# A nanobody against DinB, position by position

The target was the damage-inducible protein DinB from Bacteroidota, or possibly one domain of it.

Target sequence: MHLQNLTTRFIRYNLWANERLASWLMTVDRNILYEKTGSSFGTIDRTLQHMLSAQIYWLTLFTKGQITEFSQPIRENAVDQIIADLIISSQQLIDGLSVLNEQQLTERIKVSDSTQSRYEYILHIVNHGSYHRGQVVTMCRALGITGEIPVTDYDAYLWWIENM

Starting nanobody, numbered sequentially along the chain: EVQLVESGGGLVQPGGSLRLSCVGSGRNFRDYAVGWYRQAPGQEPEFLARIILAGLAIYADSVKGRFTISRDLAKSTVYLQMDYLKPEDTAVYYCNAENKILDLEAWGQGTQVTVSS

All structures and binding effects described here came from computation, not measurement.

## CDR1 and CDR3 at the target surface

The first candidate was N28Y, in CDR1, where the binder's Asn28 only grazed the target's Met164. Carrying N28Y, the binder was predicted to attach about as firmly as before. Tyr28 did lie against Met164, but fuller contact with this terminal residue apparently added little. The starting design remained the running best.

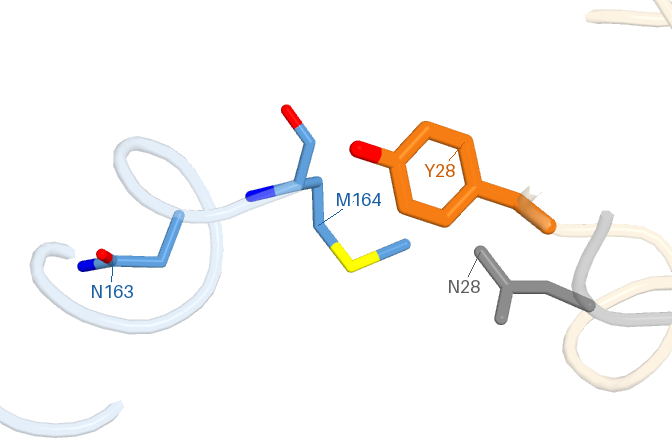
N28Y near the target's Asn163 and Met164, with the old side chain in gray, the new one in orange and target residues in blue. These views use one predicted model apiece and draw its polar contacts as dashes; the discussion ignores those that don't recur across predictions.

K100N+D103E changed two charged residues in CDR3. The binder's Lys100 had rested against the target's Gln91, Ile94 and Asp95, forming a salt bridge with Asp95, while the binder's Asp103 paired with the target's Arg12. The predicted effect on binding was a large reduction. The candidate could not be placed reliably on the target. Removing the lysine's charge was a plausible cause, though the pair alone could not establish that.

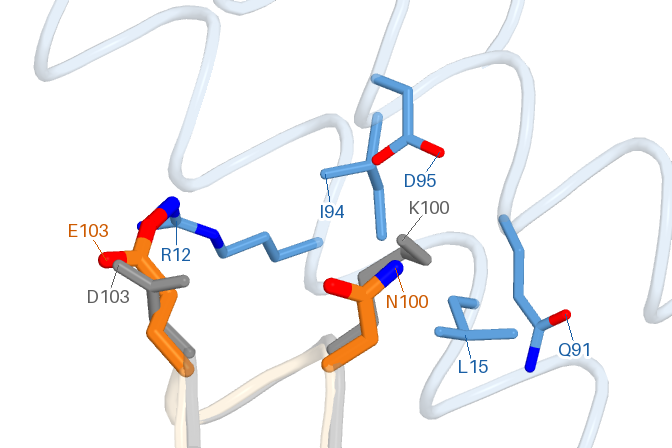
K100N+D103E with the target's Arg12, Leu15, Gln91, Ile94 and Asp95.

## The target helix around Ala22 and the C-terminal end

A54S added a hydroxyl to the binder's Ala54, a CDR2 residue that sat against the target's Ala22. The computed binding outlook was strongly negative, and no dependable bound structure emerged. Serine is only slightly larger than alanine, so the site may have been very snug, or unable to offer the hydroxyl a hydrogen-bond partner.

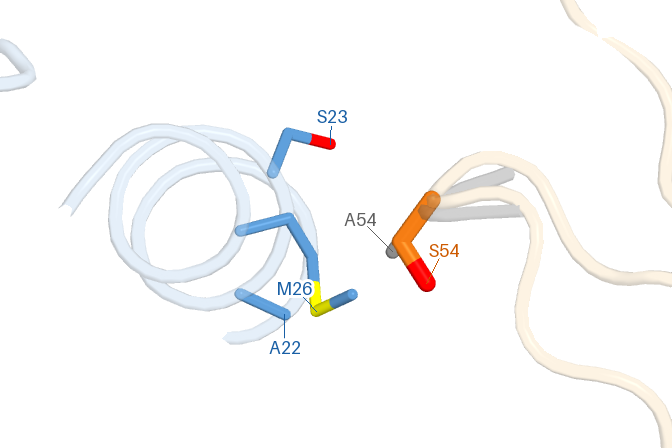
A54S laid onto the earlier design's pose, beside the target's Ala22, Ser23 and Met26.

L53M+L102Q replaced two binder leucines: Leu53 in CDR2, which touched the target's Glu19, and Leu102 in CDR3, which lay against the target's Trp160 and Met164. The prediction flagged this candidate as probably far looser than the running best. Its new contacts were uncertain. A more flexible methionine or a polar glutamine could each have weakened the packing.

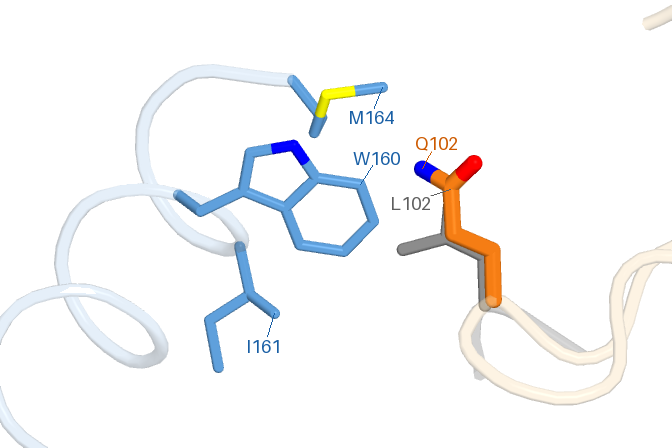
L102Q beside the target's Trp160, Ile161 and Met164.

## CDR3 and its CDR1 neighbours

K100R+I101M altered the lysine that paired with the target's Asp95, along with the binder's Ile101, which nestled among the target's Leu15, Trp16, Tyr157 and Trp160. In the model, this mutant looked like a step backward.

Arg100 kept the salt bridge and hydrogen-bonded to the backbone of the target's Gln91, but no longer touched its Ile94. Met101 kept most of isoleucine's partners, trading packing against Tyr157 for a backbone hydrogen bond. The binder's Asn28, Leu102 and Asp103 also gained packing against the target's Met164, Ile161 and Arg12, respectively. The lost nonpolar fit may have outweighed these additions.

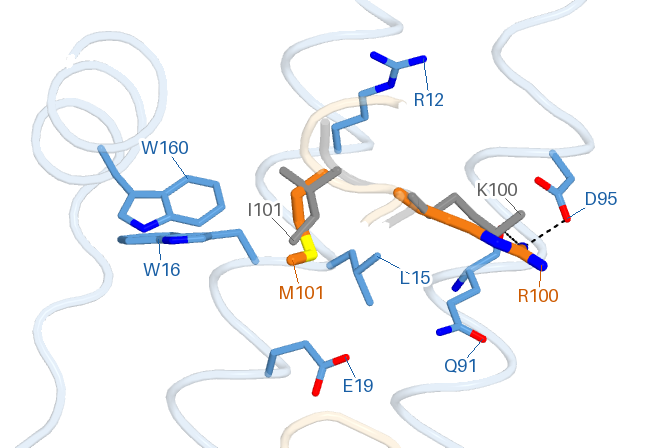
K100R+I101M among the target's Leu15, Trp16, Gln91, Asp95 and Trp160.

N28G+E98R removed the binder's Asn28 side chain, which brushed the target's Met164, and reversed the charge of CDR3's Glu98, which had no lasting target contact. The pair left the modelled hold on the target far looser, with no trustworthy pose. The original contacts did not explain this; added flexibility or the reversed charge might have disturbed the loops.

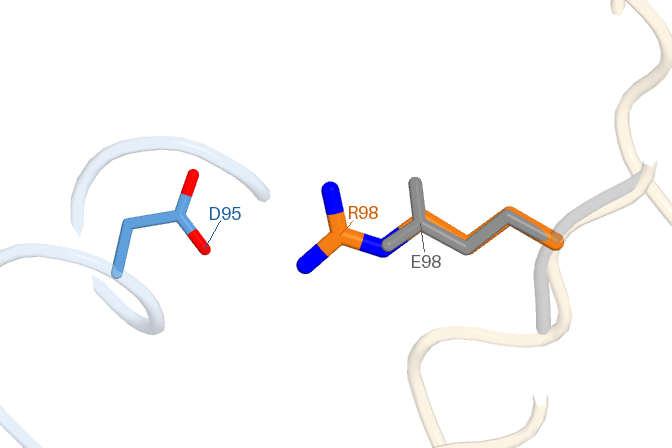
E98R laid onto the earlier design's pose, with the target's Asp95.

D31N+Y32F made two conservative substitutions in CDR1. The binder's Asp31 lightly touched the target's Met164, and the binder's Tyr32 had no regular partner on the target. Carrying both, the binder was expected to attach far less firmly. Its placement was unresolved, and such sparse contacts offered no explanation, although the lost charge or hydroxyl could have supported the loop's position.

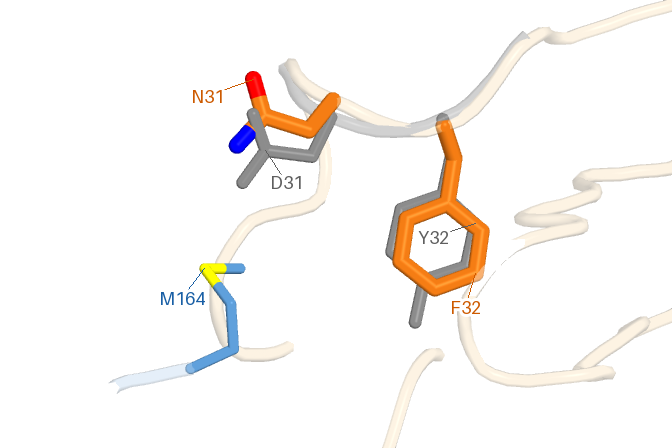
D31N+Y32F laid onto the earlier design's pose, near the target's Met164.

## The CDR2 patch and the Asp95 site

L53Y+L56R put larger side chains into CDR2. The binder's Leu53 had touched the target's Glu19, while its Leu56 fitted against the target's Met26, Asp80, Ile83 and Ala84. The predicted outlook for binding was strongly negative, and no reliable arrangement was found. Despite the nearby Asp80, a largely nonpolar site probably suited arginine poorly, though tyrosine's bulk could also have contributed.

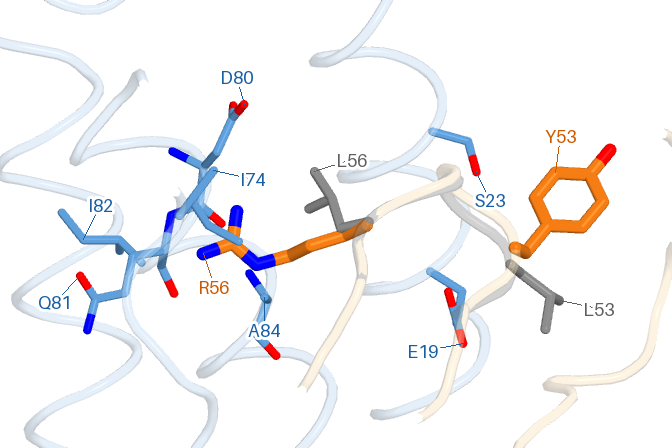
L53Y+L56R laid onto the earlier design's pose, with target residues including Glu19, Ser23, Asp80 and Ala84.

D31E+K100I lengthened the binder's acidic residue near the target's Met164 and replaced the lysine paired with the target's Asp95. The calculation flagged it as probably looser than the running best.

Glu31 and the binder's Asn28 now rested on Met164, and the binder's Ile101 gained a backbone hydrogen bond with the target's Arg12. Ile100 lay against the target's Leu15, Gln91 and Ile94 but could form no salt bridge. Nonpolar packing seemed an incomplete replacement for that charge pair.

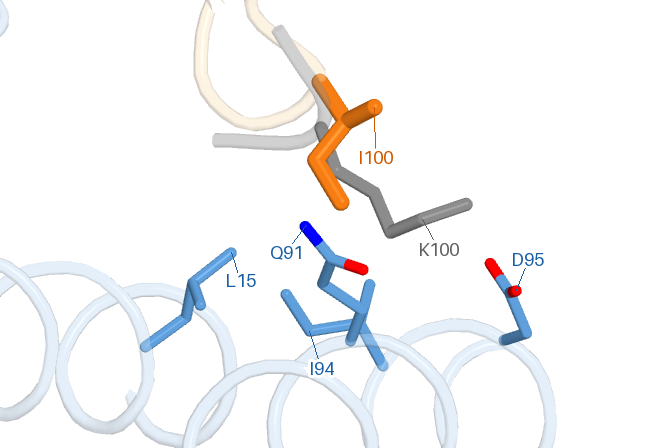
K100I with the target's Leu15, Gln91, Ile94 and Asp95.

A54P+I58V changed two CDR2 residues, Ala54 against the target's Ala22 and Ile58 against the target's Ile88. The mutant looked like a large step backward in predicted binding, and its contacts could not be assigned with confidence. Proline might have strained the backbone, or the shorter valine might have fallen short of Ile88.

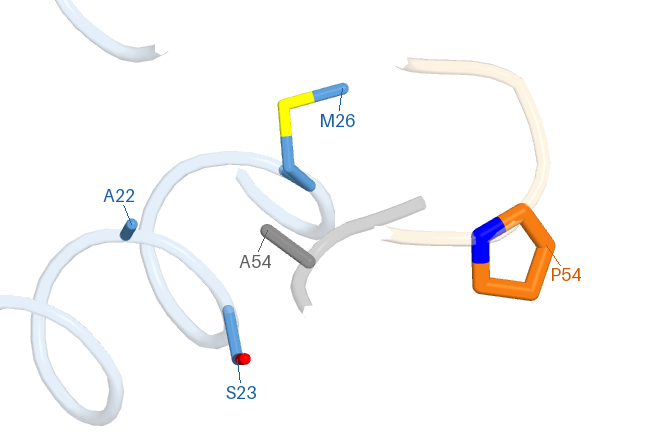
A54P laid onto the earlier design's pose, beside the target's Ala22, Ser23 and Met26.

## CDR3 positions 100 to 102

L102Q alone put a polar amide where the binder's leucine had met the target's Trp160 and Met164. It left the predicted hold looser than that of the running best. No pose was dependable, but those nonpolar partners plausibly preferred leucine. The loss was smaller than with L53M+L102Q, suggesting that L53M had done additional harm in that pair.

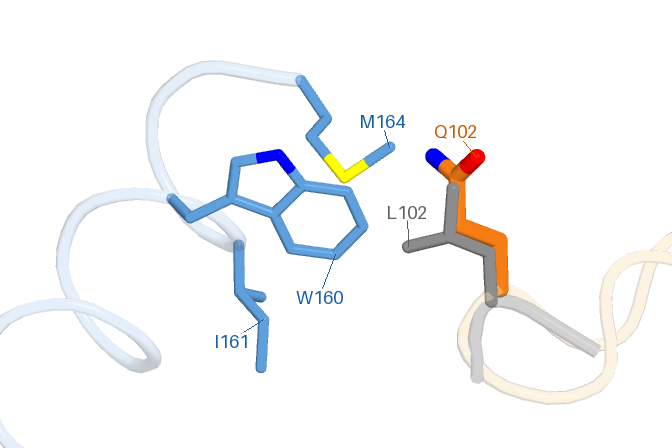
L102Q with the target's Trp160, Ile161 and Met164.

K100N alone shortened and neutralized the binder side chain that reached the target's Gln91, Ile94 and Asp95. With it, the binder was predicted to attach far less firmly, without a well-defined pose. A large loss therefore did not require D103E. Asparagine probably sacrificed both the salt bridge and the packing of lysine's long stem, whereas the arginine and isoleucine candidates had each kept part of that role and lost less.

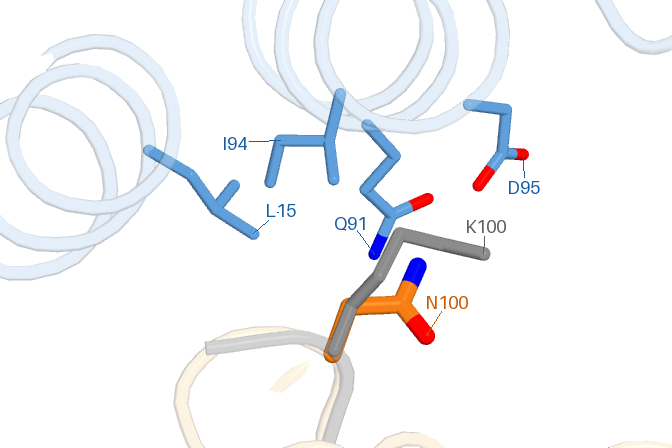
K100N with the target's Leu15, Gln91, Ile94 and Asp95.

N28Y+I101F introduced two aromatic rings. The binder's Asn28 had skimmed the target's Met164, and its Ile101 had sat among the target's Leu15, Trp16, Tyr157 and Trp160. The computed effect on binding was a large reduction, and the bound geometry was uncertain. Since N28Y alone had been roughly neutral, I101F was the likelier cause. A rigid ring may have been too large for this pocket, however hydrophobic.

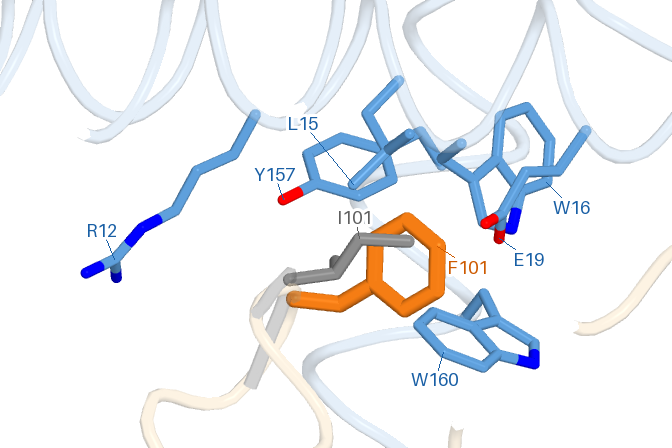
I101F among the target's Leu15, Trp16, Tyr157 and Trp160.

## CDR1 near the target's Glu19 and Arg20

D31E alone added one methylene to the binder's Asp31, which had made only glancing contact with the target's Met164. The predicted binding outlook was positive, and this candidate became the running best.

Glu31 formed a salt bridge with the target's Arg20 and settled against Met164, which the binder's Asn28 now also packed against. The extra length probably brought the carboxylate within reach of Arg20, and the gain came despite the binder's Asp103 losing its bridge to the target's Arg12. This result also pointed to K100I as the harmful half of D31E+K100I.

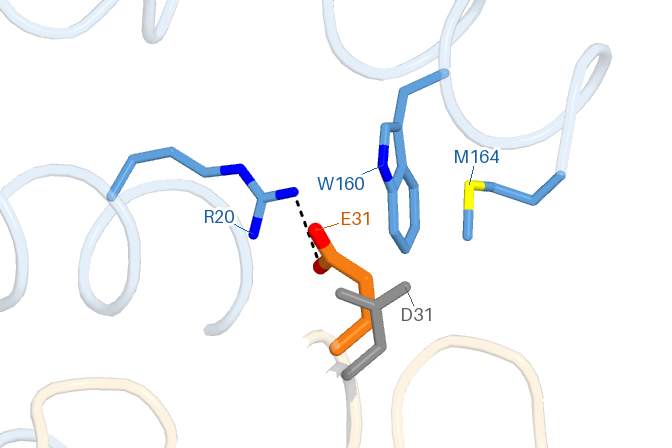
D31E with the target's Arg20, Trp160 and Met164.

A33P+L104A was added on top of D31E. Neither Ala33 in CDR1 nor Leu104 in CDR3 had kept up any contact with the target. The prediction flagged the pair as probably tighter than the running best, and both substitutions were carried forward.

Pro33 just brushed the target's Glu19, Ala104 still had no lasting partner, and the binder's Glu31 gained contact with the target's Trp160. These small changes hardly explained the gain. Proline may have steadied CDR1, or alanine may have let CDR3 settle, but neither was tested alone.

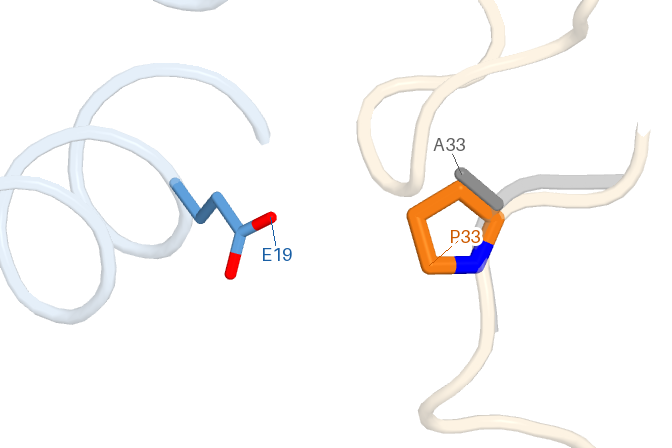
A33P near the target's Glu19.

## The Ala22 contact and the aromatic pocket

A54L+N99L was made on the new running best, where the binder's Ala54 met the target's Ala22 and CDR3's Asn99 grazed the target's Trp160. In the model, the mutant looked like a large step backward.

Leu54 had no stable target contact, and Leu99 only skimmed the target's Trp160 and Met164. The binder's Ile52 and Leu53 gained contact with the target's Ala84 and Ala22, respectively, while its Lys100 lost packing against the target's Asp95. Leucine may have been too big for alanine's place and shifted CDR2, consistent with the serine and proline candidates, although N99L could have shared the blame.

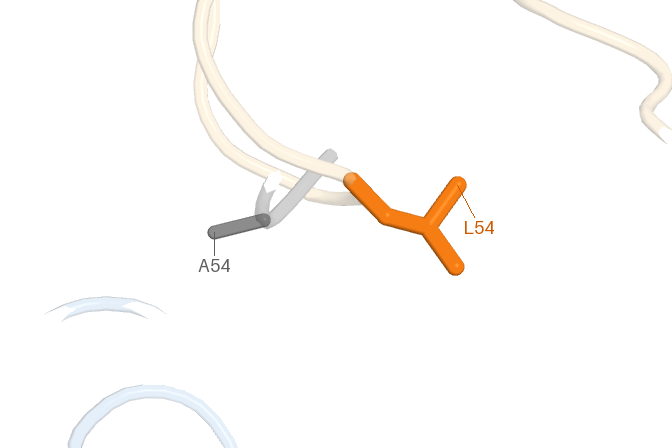
A54L with the old binder laid onto the new pose and no target residue close enough to be drawn.

P33S+I101R replaced the binder's Pro33, lightly touching the target's Glu19, and its Ile101, seated among the target's Leu15, Trp16, Tyr157 and Trp160. The pair left the predicted hold far looser, and no convincing complex emerged. Burying a charge among those nonpolar and aromatic side chains was probably costly, and removing the proline may have added to the loss.

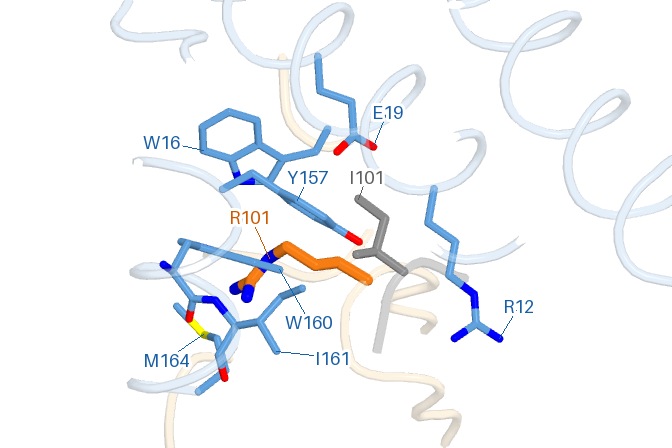
I101R laid onto the earlier design's pose, with target residues including Arg12, Trp16, Tyr157 and Trp160.

## The interface as a whole

The best design overall carried D31E+A33P+L104A. It was predicted to bind far better than the starting nanobody, with moderate confidence in the modelled interface.

Final sequence: EVQLVESGGGLVQPGGSLRLSCVGSGRNFREYPVGWYRQAPGQEPEFLARIILAGLAIYADSVKGRFTISRDLAKSTVYLQMDYLKPEDTAVYYCNAENKILDAEAWGQGTQVTVSS

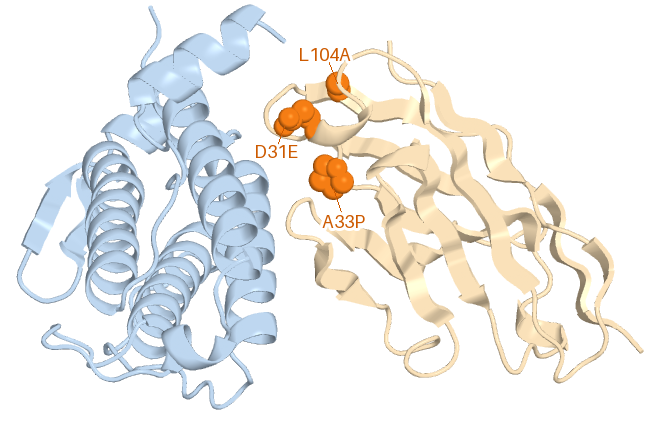
The final complex, with the target in pale blue, the binder in pale orange and the side chains that differ from the start as orange spheres.

In CDR3, the predictions favored a long, positive lysine at 100 facing the target's Asp95, a branched isoleucine at 101 among the target's Leu15, Trp16, Tyr157 and Trp160, and a nonpolar leucine at 102 against its Trp160 and Met164. In CDR2, they favored a small alanine at 54 against the target's Ala22. The binder's aliphatic Ile52, Leu53, Leu56 and Ile58 completed that patch, though Ile52 was never varied and the others changed only in pairs.

In CDR1, the predictions favored glutamate at 31, long enough to reach the target's Arg20, and they supported the binder's Pro33 and Ala104 as a pair. They argued against losing the charge at binder position 100 or adding polarity at 54 or 102. Less directly, through paired substitutions, they also argued against bulk at 54, a ring or a charge at 101, and arginine at 56.